# Fitting a helical minibinder to a nonpolar patch bordered by arginines

This site asks a binder to cover exposed phenylalanine, leucine and methionine side chains while accommodating the arginines and polar groups around them. It belongs to a reverse transcriptase zinc-binding domain-containing protein from Coniophora puteana, and the binder is a 69-residue helical miniprotein. All structures and binding outcomes here are computed predictions, and none has been measured.

Target sequence: MKLIQSFPRRKTAVLTQLRTRRLPLNQHLHRIGKRDDPHCEHCPDLDETVRHYLFSCPRWGRARQALMFSLGRDAFTESHLLNDPNGIKEVMKFVDQTGRFRSTFGSVRRTLYSGT

Starting binder sequence: QYYYYLFKKYLEYYLDARNRGNDEEIEAIFAWFYSFVRAEGVEEEFARFFRPKSEDAREMFDEFLRRFL

The predicted pose of the binder on its target:
């Protein structure tokens, strides 16, 4: 019976990190001194920001199409994606579909929720 | 054929955002469209759909090339 506990905890942590720009994307890791550069590994001329991850990086383009199909025009504003309940639901699916943070979510989750 | 449905949707979203003057949405639409075209490898289908269409479709085509090529 882990479904209820794992869903709210993991999703809430990821959402909080997205909203505060603390998701361990390369720009954030650079900002906190954990990397020498902030660049996206797939788009080396661009920083890997939350906006790049959600809107721009072609590596995630297929997962991003699911957002558009579900949200239509509302997918095109960051505020809707991070503040509207339907946007949030679809963004969490996007994060899962990309797999960008599978090992990092474990690390970030353990860092943020260790001792719970 | 499936890609042409998506190209049509992106054109409609672009024209709507352009008519409303919403620069944030315009930027997002091009970013999403670029990410889609590159992820699927459909550059030739994109050119075939957009270039012979209306003046509005050619505008979006030219703007896409300017931003990403």
């Amino acid at each position: 019976m882990k479904l209820i506990q794992s869903f709210p905890r993991r999703k809430t942590a990821v959402l909080t990190q997205l909203r505060t720009r603390r998701l361990p994307l390369n720009q954030h890791l650079h900002r906190i001194g954990k990397r020498d550069d902030p660049h996206c590994e797939h788009c080396p001329d661009l920083d890997e920001t939350v906006r790049h991850y959600l809107f721009s990086c072609p590596r995630w383009g297929r997962a991003r199409q699911a957002l558009m199909f579900s949200l239509g025009r509302d997918a095109f504003t960051e505020s809707h994606l991070l503040n509207d309940p339907n946007g949030i639901k679809e963004v969490m699916k996007f994060v899962d579909q990309t797999g960008r943070f599978r090992s990092t979510f474990g690390s970030v989750r353990r860092t943020l929720y260790s001792g719970t | 054929q499936y890609y042409y449905y998506l190209f049509k949707k992106y054109l409609e979203y672009y024209l709507d955002a352009r008519n409303r003057g919403n620069d944030e949405e315009i930027e997002a639409i091009f970013a999403w469209f670029y990410s889609f075209v590159r992820a699927e490898g459909v550059e030739e289908e994109f050119a075939r759909f957009f270039r012979p269409k209306s003046e509005d479709a050619r505008e979006m085509f030219d703007e896409f090339l300017r931003r990403f090529l």

The starting binder, which is the first working design, meets the target with two helices. On helix 1, Y13 lies against target M68, G72, R73 and F76, and D16 forms a salt bridge with R73. On helix 2, W32 sits among target F55, R64, L67, M68, A75 and F76, and S35 hydrogen-bonds to R64. Every mutation below is in the binder.

## Y13R and S35D

Y13R with S35D scores far below the working design, and no reliable complex is predicted. Arginine replaces a ring on a largely nonpolar surface and brings positive charge toward target R73. Aspartate replaces the small hydrogen-bond partner of target R64. Either could be responsible.

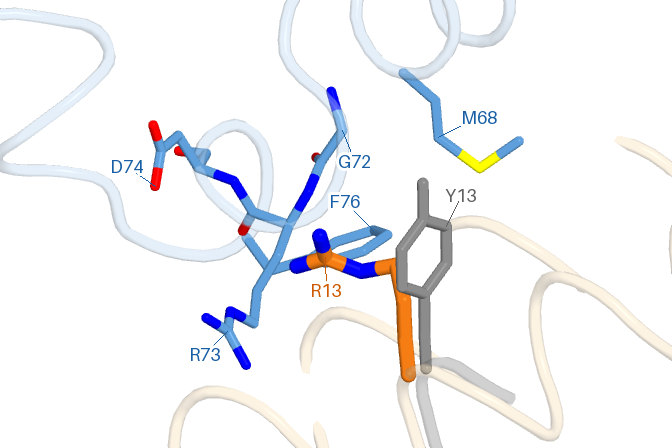
Y13R is laid onto the earlier pose near target M68, R73 and F76, with the old side chain gray, the new one orange and target residues blue. Here and below, any dashes link polar atoms that lie close in one sampled model; the text follows the consensus of the predictions, so the two can differ.

## W32M and Y34N

The design with W32M and Y34N ranks about level and is not adopted. Methionine keeps target F55, R64, A75 and F76, loses L67 and M68, and adds a backbone hydrogen bond with F55. Binder N34 gives up target P58, while Y10 gains target F76 and S35 gains target S56. These changes may offset one another, and tryptophan appears replaceable.

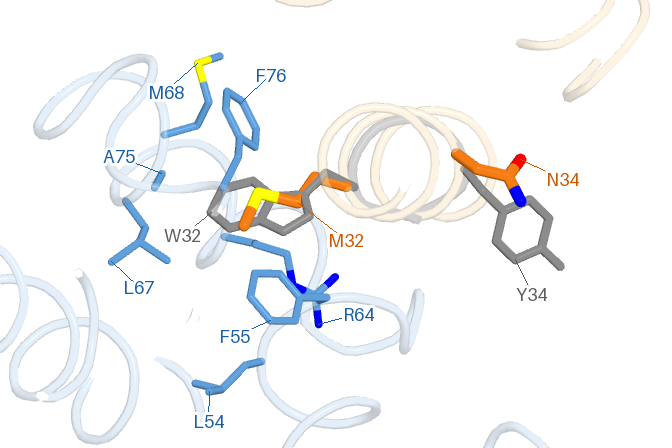
W32M and Y34N are shown with target F55, R64, L67, M68 and F76.

## R20G and Y34F

R20G and Y34F give a predicted loss. Glycine removes a like charge near target R73, but also the packing against it, and F34 only grazes target P58. The salt bridge to R73 passes from binder D16 to E25, and helix 2 loses some packing on target F76 and T77. Any relief from repulsion seems outweighed.

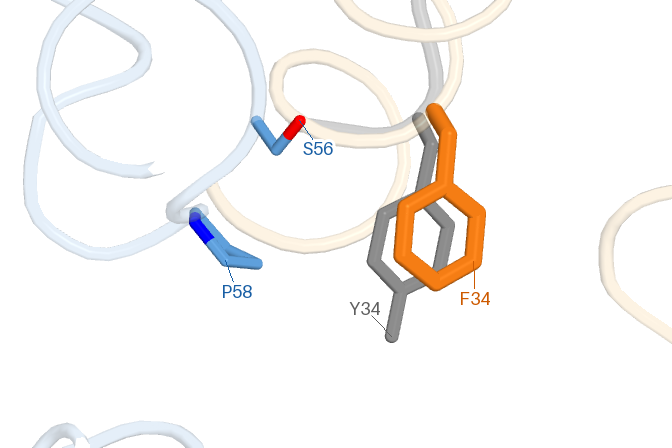
Y34F is shown beside target S56 and P58.

## E25D

E25D ranks worse than the working design. The glutamate on helix 2 rests against target F76 and T77, whereas the aspartate design cannot be placed with confidence. Charge is unchanged, so the cause may be a carboxylate held closer to the helix, with less carbon chain available for packing.

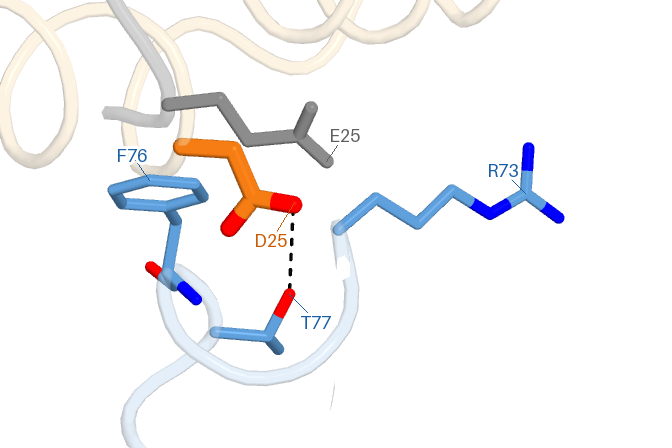
E25D is shown near target R73, F76 and T77.

## E25N and E40W

Pairing E25N with E40W leaves the ranking essentially unchanged, and neither is kept. N25 touches target F76 and hydrogen-bonds to its backbone and to T77, while W40 leans on target R62. Binder K9 gains target F69, Y10 trades target Q65 for F76, and E24 loses its packing on target T77. Asparagine is as short as aspartate, so length alone probably does not explain E25D.

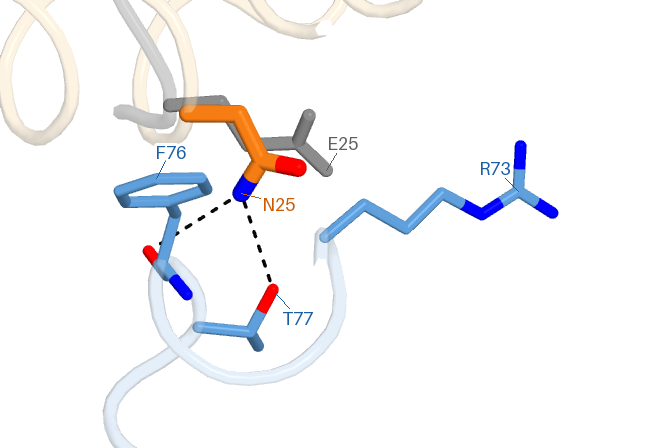
E25N appears with target R73, F76 and T77.

## Y13F and F61W

Y13F and F61W bring a predicted gain, and both enter the working design. F13 keeps the tyrosine's contacts with target M68, G72, R73 and F76, while binder K9 gains target F69 and Y10 gains target F76. W61, on helix 4, makes no persistent target contact. Dropping the hydroxyl may suit this nonpolar surface, but an effect of W61 on the fold cannot be separated from it.

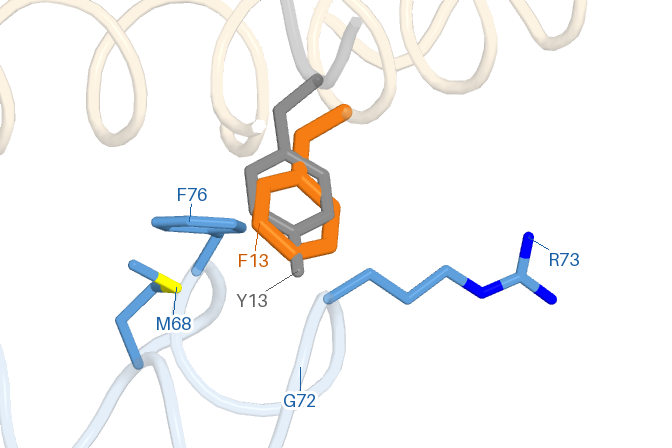
Y13F is shown among target M68, G72, R73 and F76.

## Y2N, L6F, F13Y and E25D

Together, Y2N, L6F, F13Y and E25D rank far worse, with no dependable binding geometry. The first two alter the part of helix 1 facing target F69, and F13Y restores the hydroxyl. E25D is already unfavorable alone in the starting binder, making it a plausible contributor.

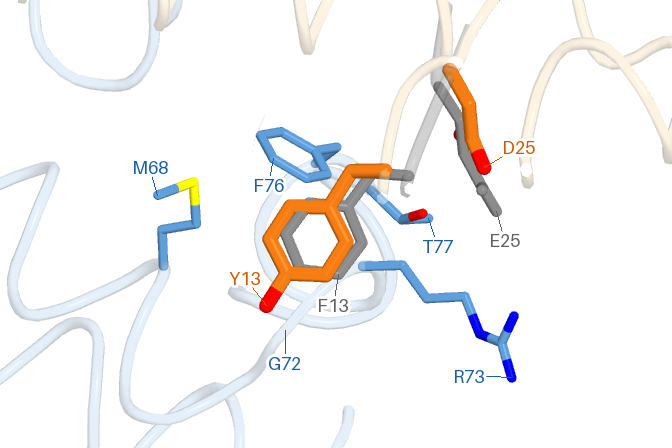
F13Y and E25D are shown with target M68, R73, F76 and T77.

## D16K

D16K alone produces a large predicted loss, and the binder's placement becomes uncertain. Aspartate pairs with target R73, which also lies close to binder R20. Lysine removes that pairing and would crowd positive charges together, the likely reason for the result.

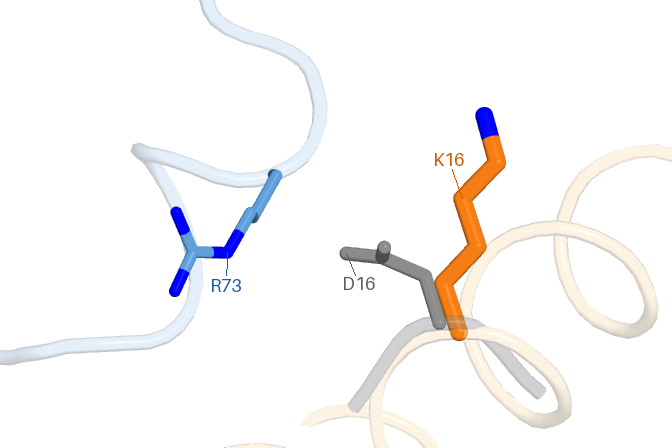
D16K is shown beside target R73.

## L6E, A31G, R38Y and E40R

The combination of L6E, A31G, R38Y and E40R scores far below the working design and yields no trustworthy complex. L6E puts a charge where leucine meets target F69, and E40R reverses the charge that pairs with target R62. Glycine may loosen helix 2, and tyrosine changes the shape facing target P58. Their shares are unresolved.

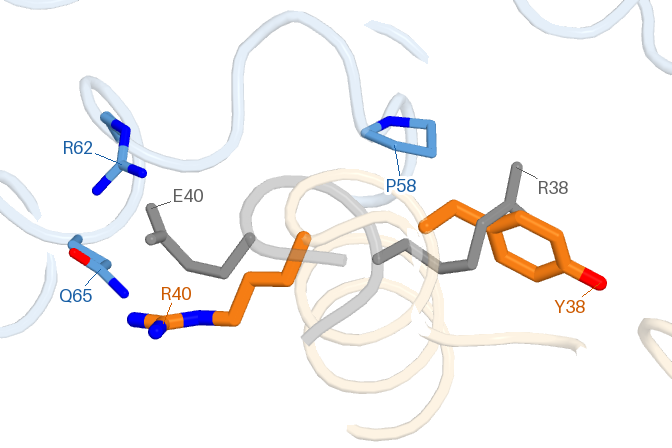
R38Y and E40R appear near target P58, R62 and Q65.

## F13Y, R20F, A28P and A31E

A large predicted loss follows F13Y, R20F, A28P and A31E, with no reliable new contacts to inspect. Proline is a natural suspect, since it interrupts helical hydrogen bonding where A28 meets target F55 and F76. The added charge near F55 and the altered neighbors of target R73 could also contribute.

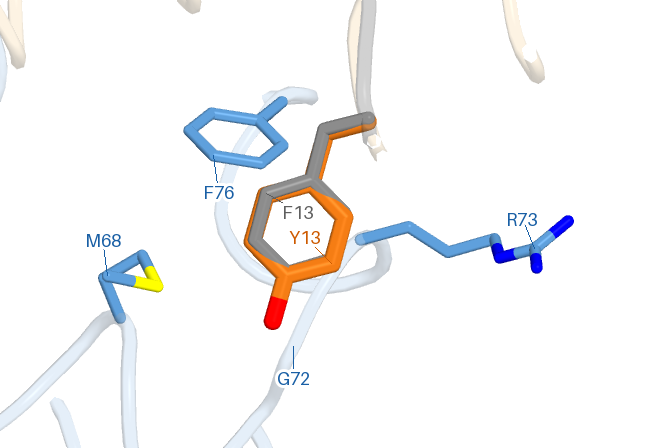
F13Y is shown with target M68, G72, R73 and F76.

## Y2Q, Y10L, F13L and E40D

With Y2Q, Y10L, F13L and E40D, the design ranks far worse and has no well-defined docking position. Helix 1 loses aromatic rings, including those covering target M68 and F76, and the acid paired with target R62 shortens. Leucine may cover this patch less well than a flat ring, though this design does not isolate that effect.

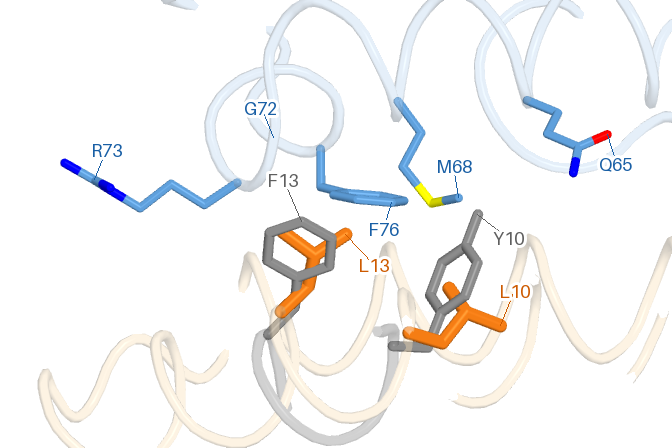
F13L and Y10L are shown against target Q65, M68, R73 and F76.

## E24A

E24A scores below the working design. Glutamate lies against target T77 and hydrogen-bonds to the backbone of target E78. Alanine does neither, and binder E25 also loses T77. The longer polar side chain seems to secure this end of helix 2.

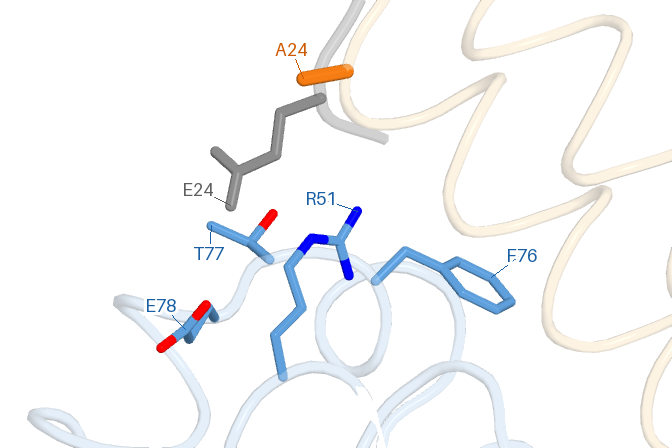
E24A is shown near target R51, F76, T77 and E78.

## F36V and A39G

F36V with A39G gives a large predicted loss. Local contacts explain little: V36 still meets target Q65 and adds G61, while binder position 39 remains marginal. Farther away, binder E24 and E25 lose target T77, and E24 loses its bond to target E78. Valine and glycine both favor helices less than the residues they replace, so helix 2 may be disturbed.

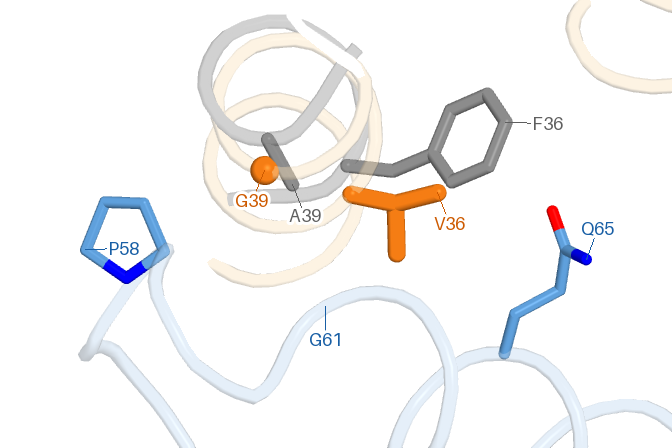
F36V and A39G appear with target P58, G61 and Q65.

## F36H

On its own, F36H ranks far worse. Phenylalanine rests against target Q65, and the histidine design has no credible modelled arrangement. Together with the valine design, this suggests a need for a large nonpolar side chain, perhaps to support the binder's own packing as well.

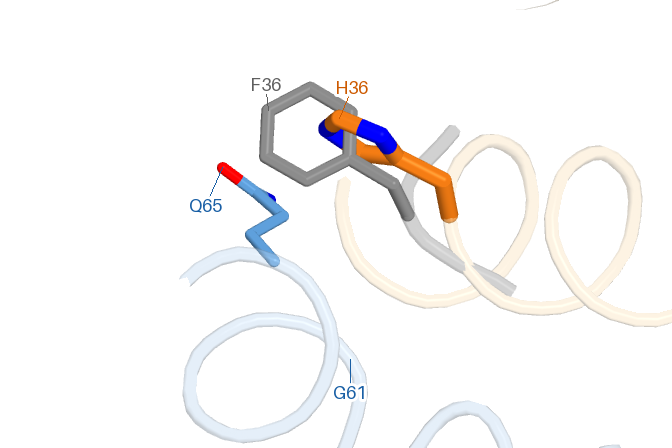
F36H is shown beside target G61 and Q65.

## L6F, E24Q, A31S and S35L

The design carrying L6F, E24Q, A31S and S35L scores far below the working design, and its interface is unresolved. Leucine cannot reproduce the hydrogen bond from the serine hydroxyl to target R64 and may crowd it. The changes facing target F69, T77 and F55 prevent assigning the loss to S35L alone.

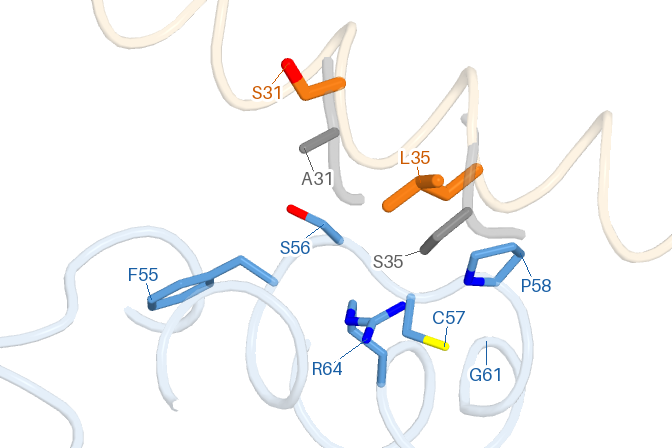
S35L and A31S are shown with target F55, S56, C57 and R64.

## K9G, Y10Q, E25S and A39R

K9G, Y10Q, E25S and A39R together bring a large predicted loss, without a convincing complex. The first three replace side chains that touch target F69, M68, F76 and T77, while A39R adds bulk and charge near target P58 and G61. Lost packing and a more flexible helix 1 are both plausible causes.

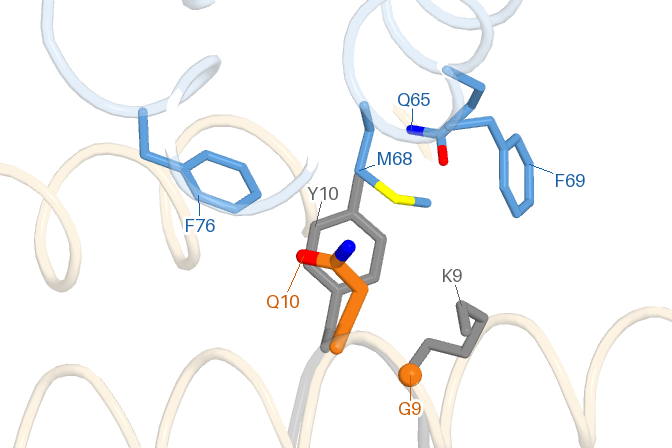
Y10Q and K9G are laid onto the earlier pose beside target Q65, M68, F69 and F76.

## A28V, A31T, A39L and E40Q

Combining A28V, A31T, A39L and E40Q ranks worse. V28 and T31 reach no new partners, although L39 meets target G61 and R62 and binder W32 gains a bond to the backbone of target F55. Q40 loses the salt bridge to R62, and the start of helix 2 loses contacts with target T77 and E78. The added bulk may shift the helix.

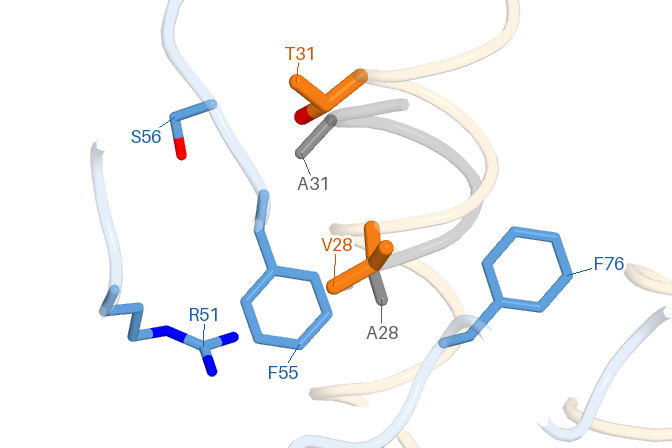
A28V and A31T appear near target R51, F55, S56 and F76.

## W32F

W32F scores far above the working design and is carried forward. Phenylalanine retains target F55, R64, L67, M68, A75 and F76, and its backbone adds a hydrogen bond to target Q65. The smaller ring plausibly fits more comfortably than tryptophan while still reaching L67 and M68, which methionine misses. Here the predicted gain belongs to a single mutation.

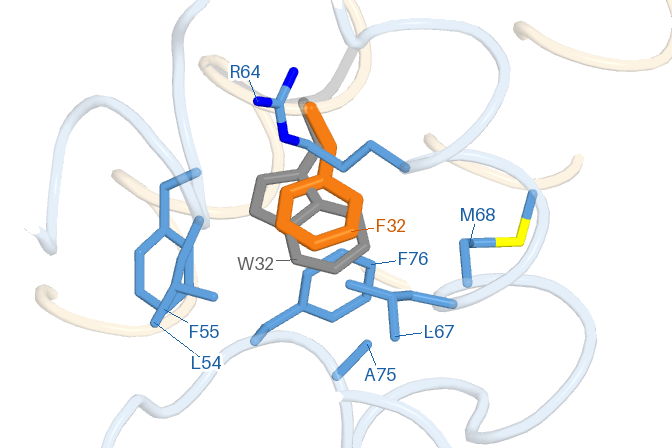
W32F is shown among target F55, R64, L67, M68, A75 and F76.

## L6M, A28G, F30L and R38K

L6M, A28G, F30L and R38K rank better as a set, and all are kept. M6 reaches target Q65 as well as F69, K38 retains target P58, G28 only brushes the target, and L30 makes no lasting contact. Target F55 gains packing from binder A31 and a backbone hydrogen bond with F32. Binder Y2 takes over from Y10 in bonding to Q65, while K9 loses target F69 and Y10 loses target F76. The helices may settle differently, but no single mutation can be credited.

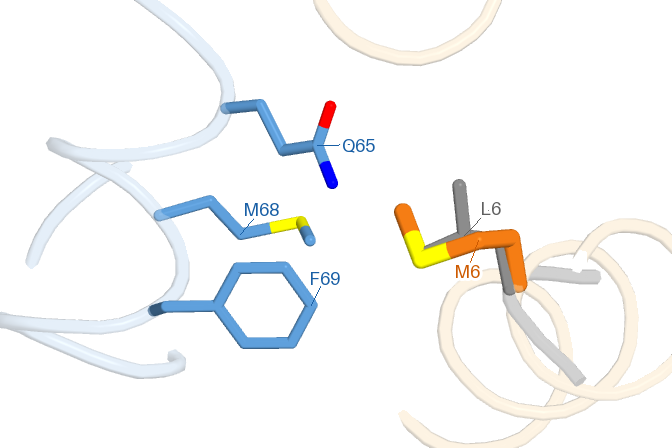
L6M is shown with target Q65, M68 and F69.

## The design with L6M, Y13F, A28G, F30L, W32F, R38K and F61W

This last working design is the best overall. It ranks far better than the start, and its interface is predicted with confidence.

Final binder sequence: QYYYYMFKKYLEFYLDARNRGNDEEIEGILAFFYSFVKAEGVEEEFARFFRPKSEDAREMWDEFLRRFL

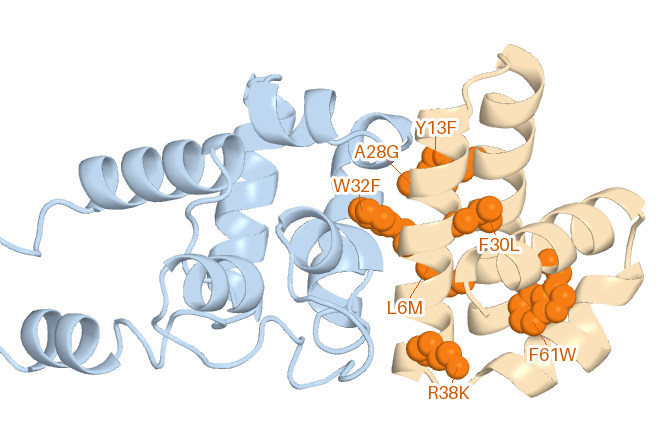
The whole final complex is shown with the target pale blue, the binder pale orange and side chains that differ from the start as orange spheres.

## What this target wants from a binder

The predictions favor compact aromatic rings at the center of the site. The clearest case is phenylalanine at binder position 32, between target F55, L67, M68 and F76. Phenylalanine at 13 covers the adjoining surface, although its predicted gain comes together with F61W. Binder Y5, M6, Y10, I29 and A31 extend the nonpolar coverage.

At the rim, the favored designs keep an acid at binder position 16 for target R73 and glutamate at 24 beside target T77. They also keep the small S35, which bonds to target R64 and the backbone of C57, though its replacements occur only alongside other mutations. Binder Y34, K38 and A39 cover target P58.

The predictions argue against lysine at binder position 16, alanine at 24, aspartate at 25 and histidine at 36. E25 and F36 deserve care even though neither is among the final design's main contacts. With less certainty, the combined mutations also disfavor proline in helix 2, added bulk across its small target-facing positions, and removal of the rings that cover target M68 and F76.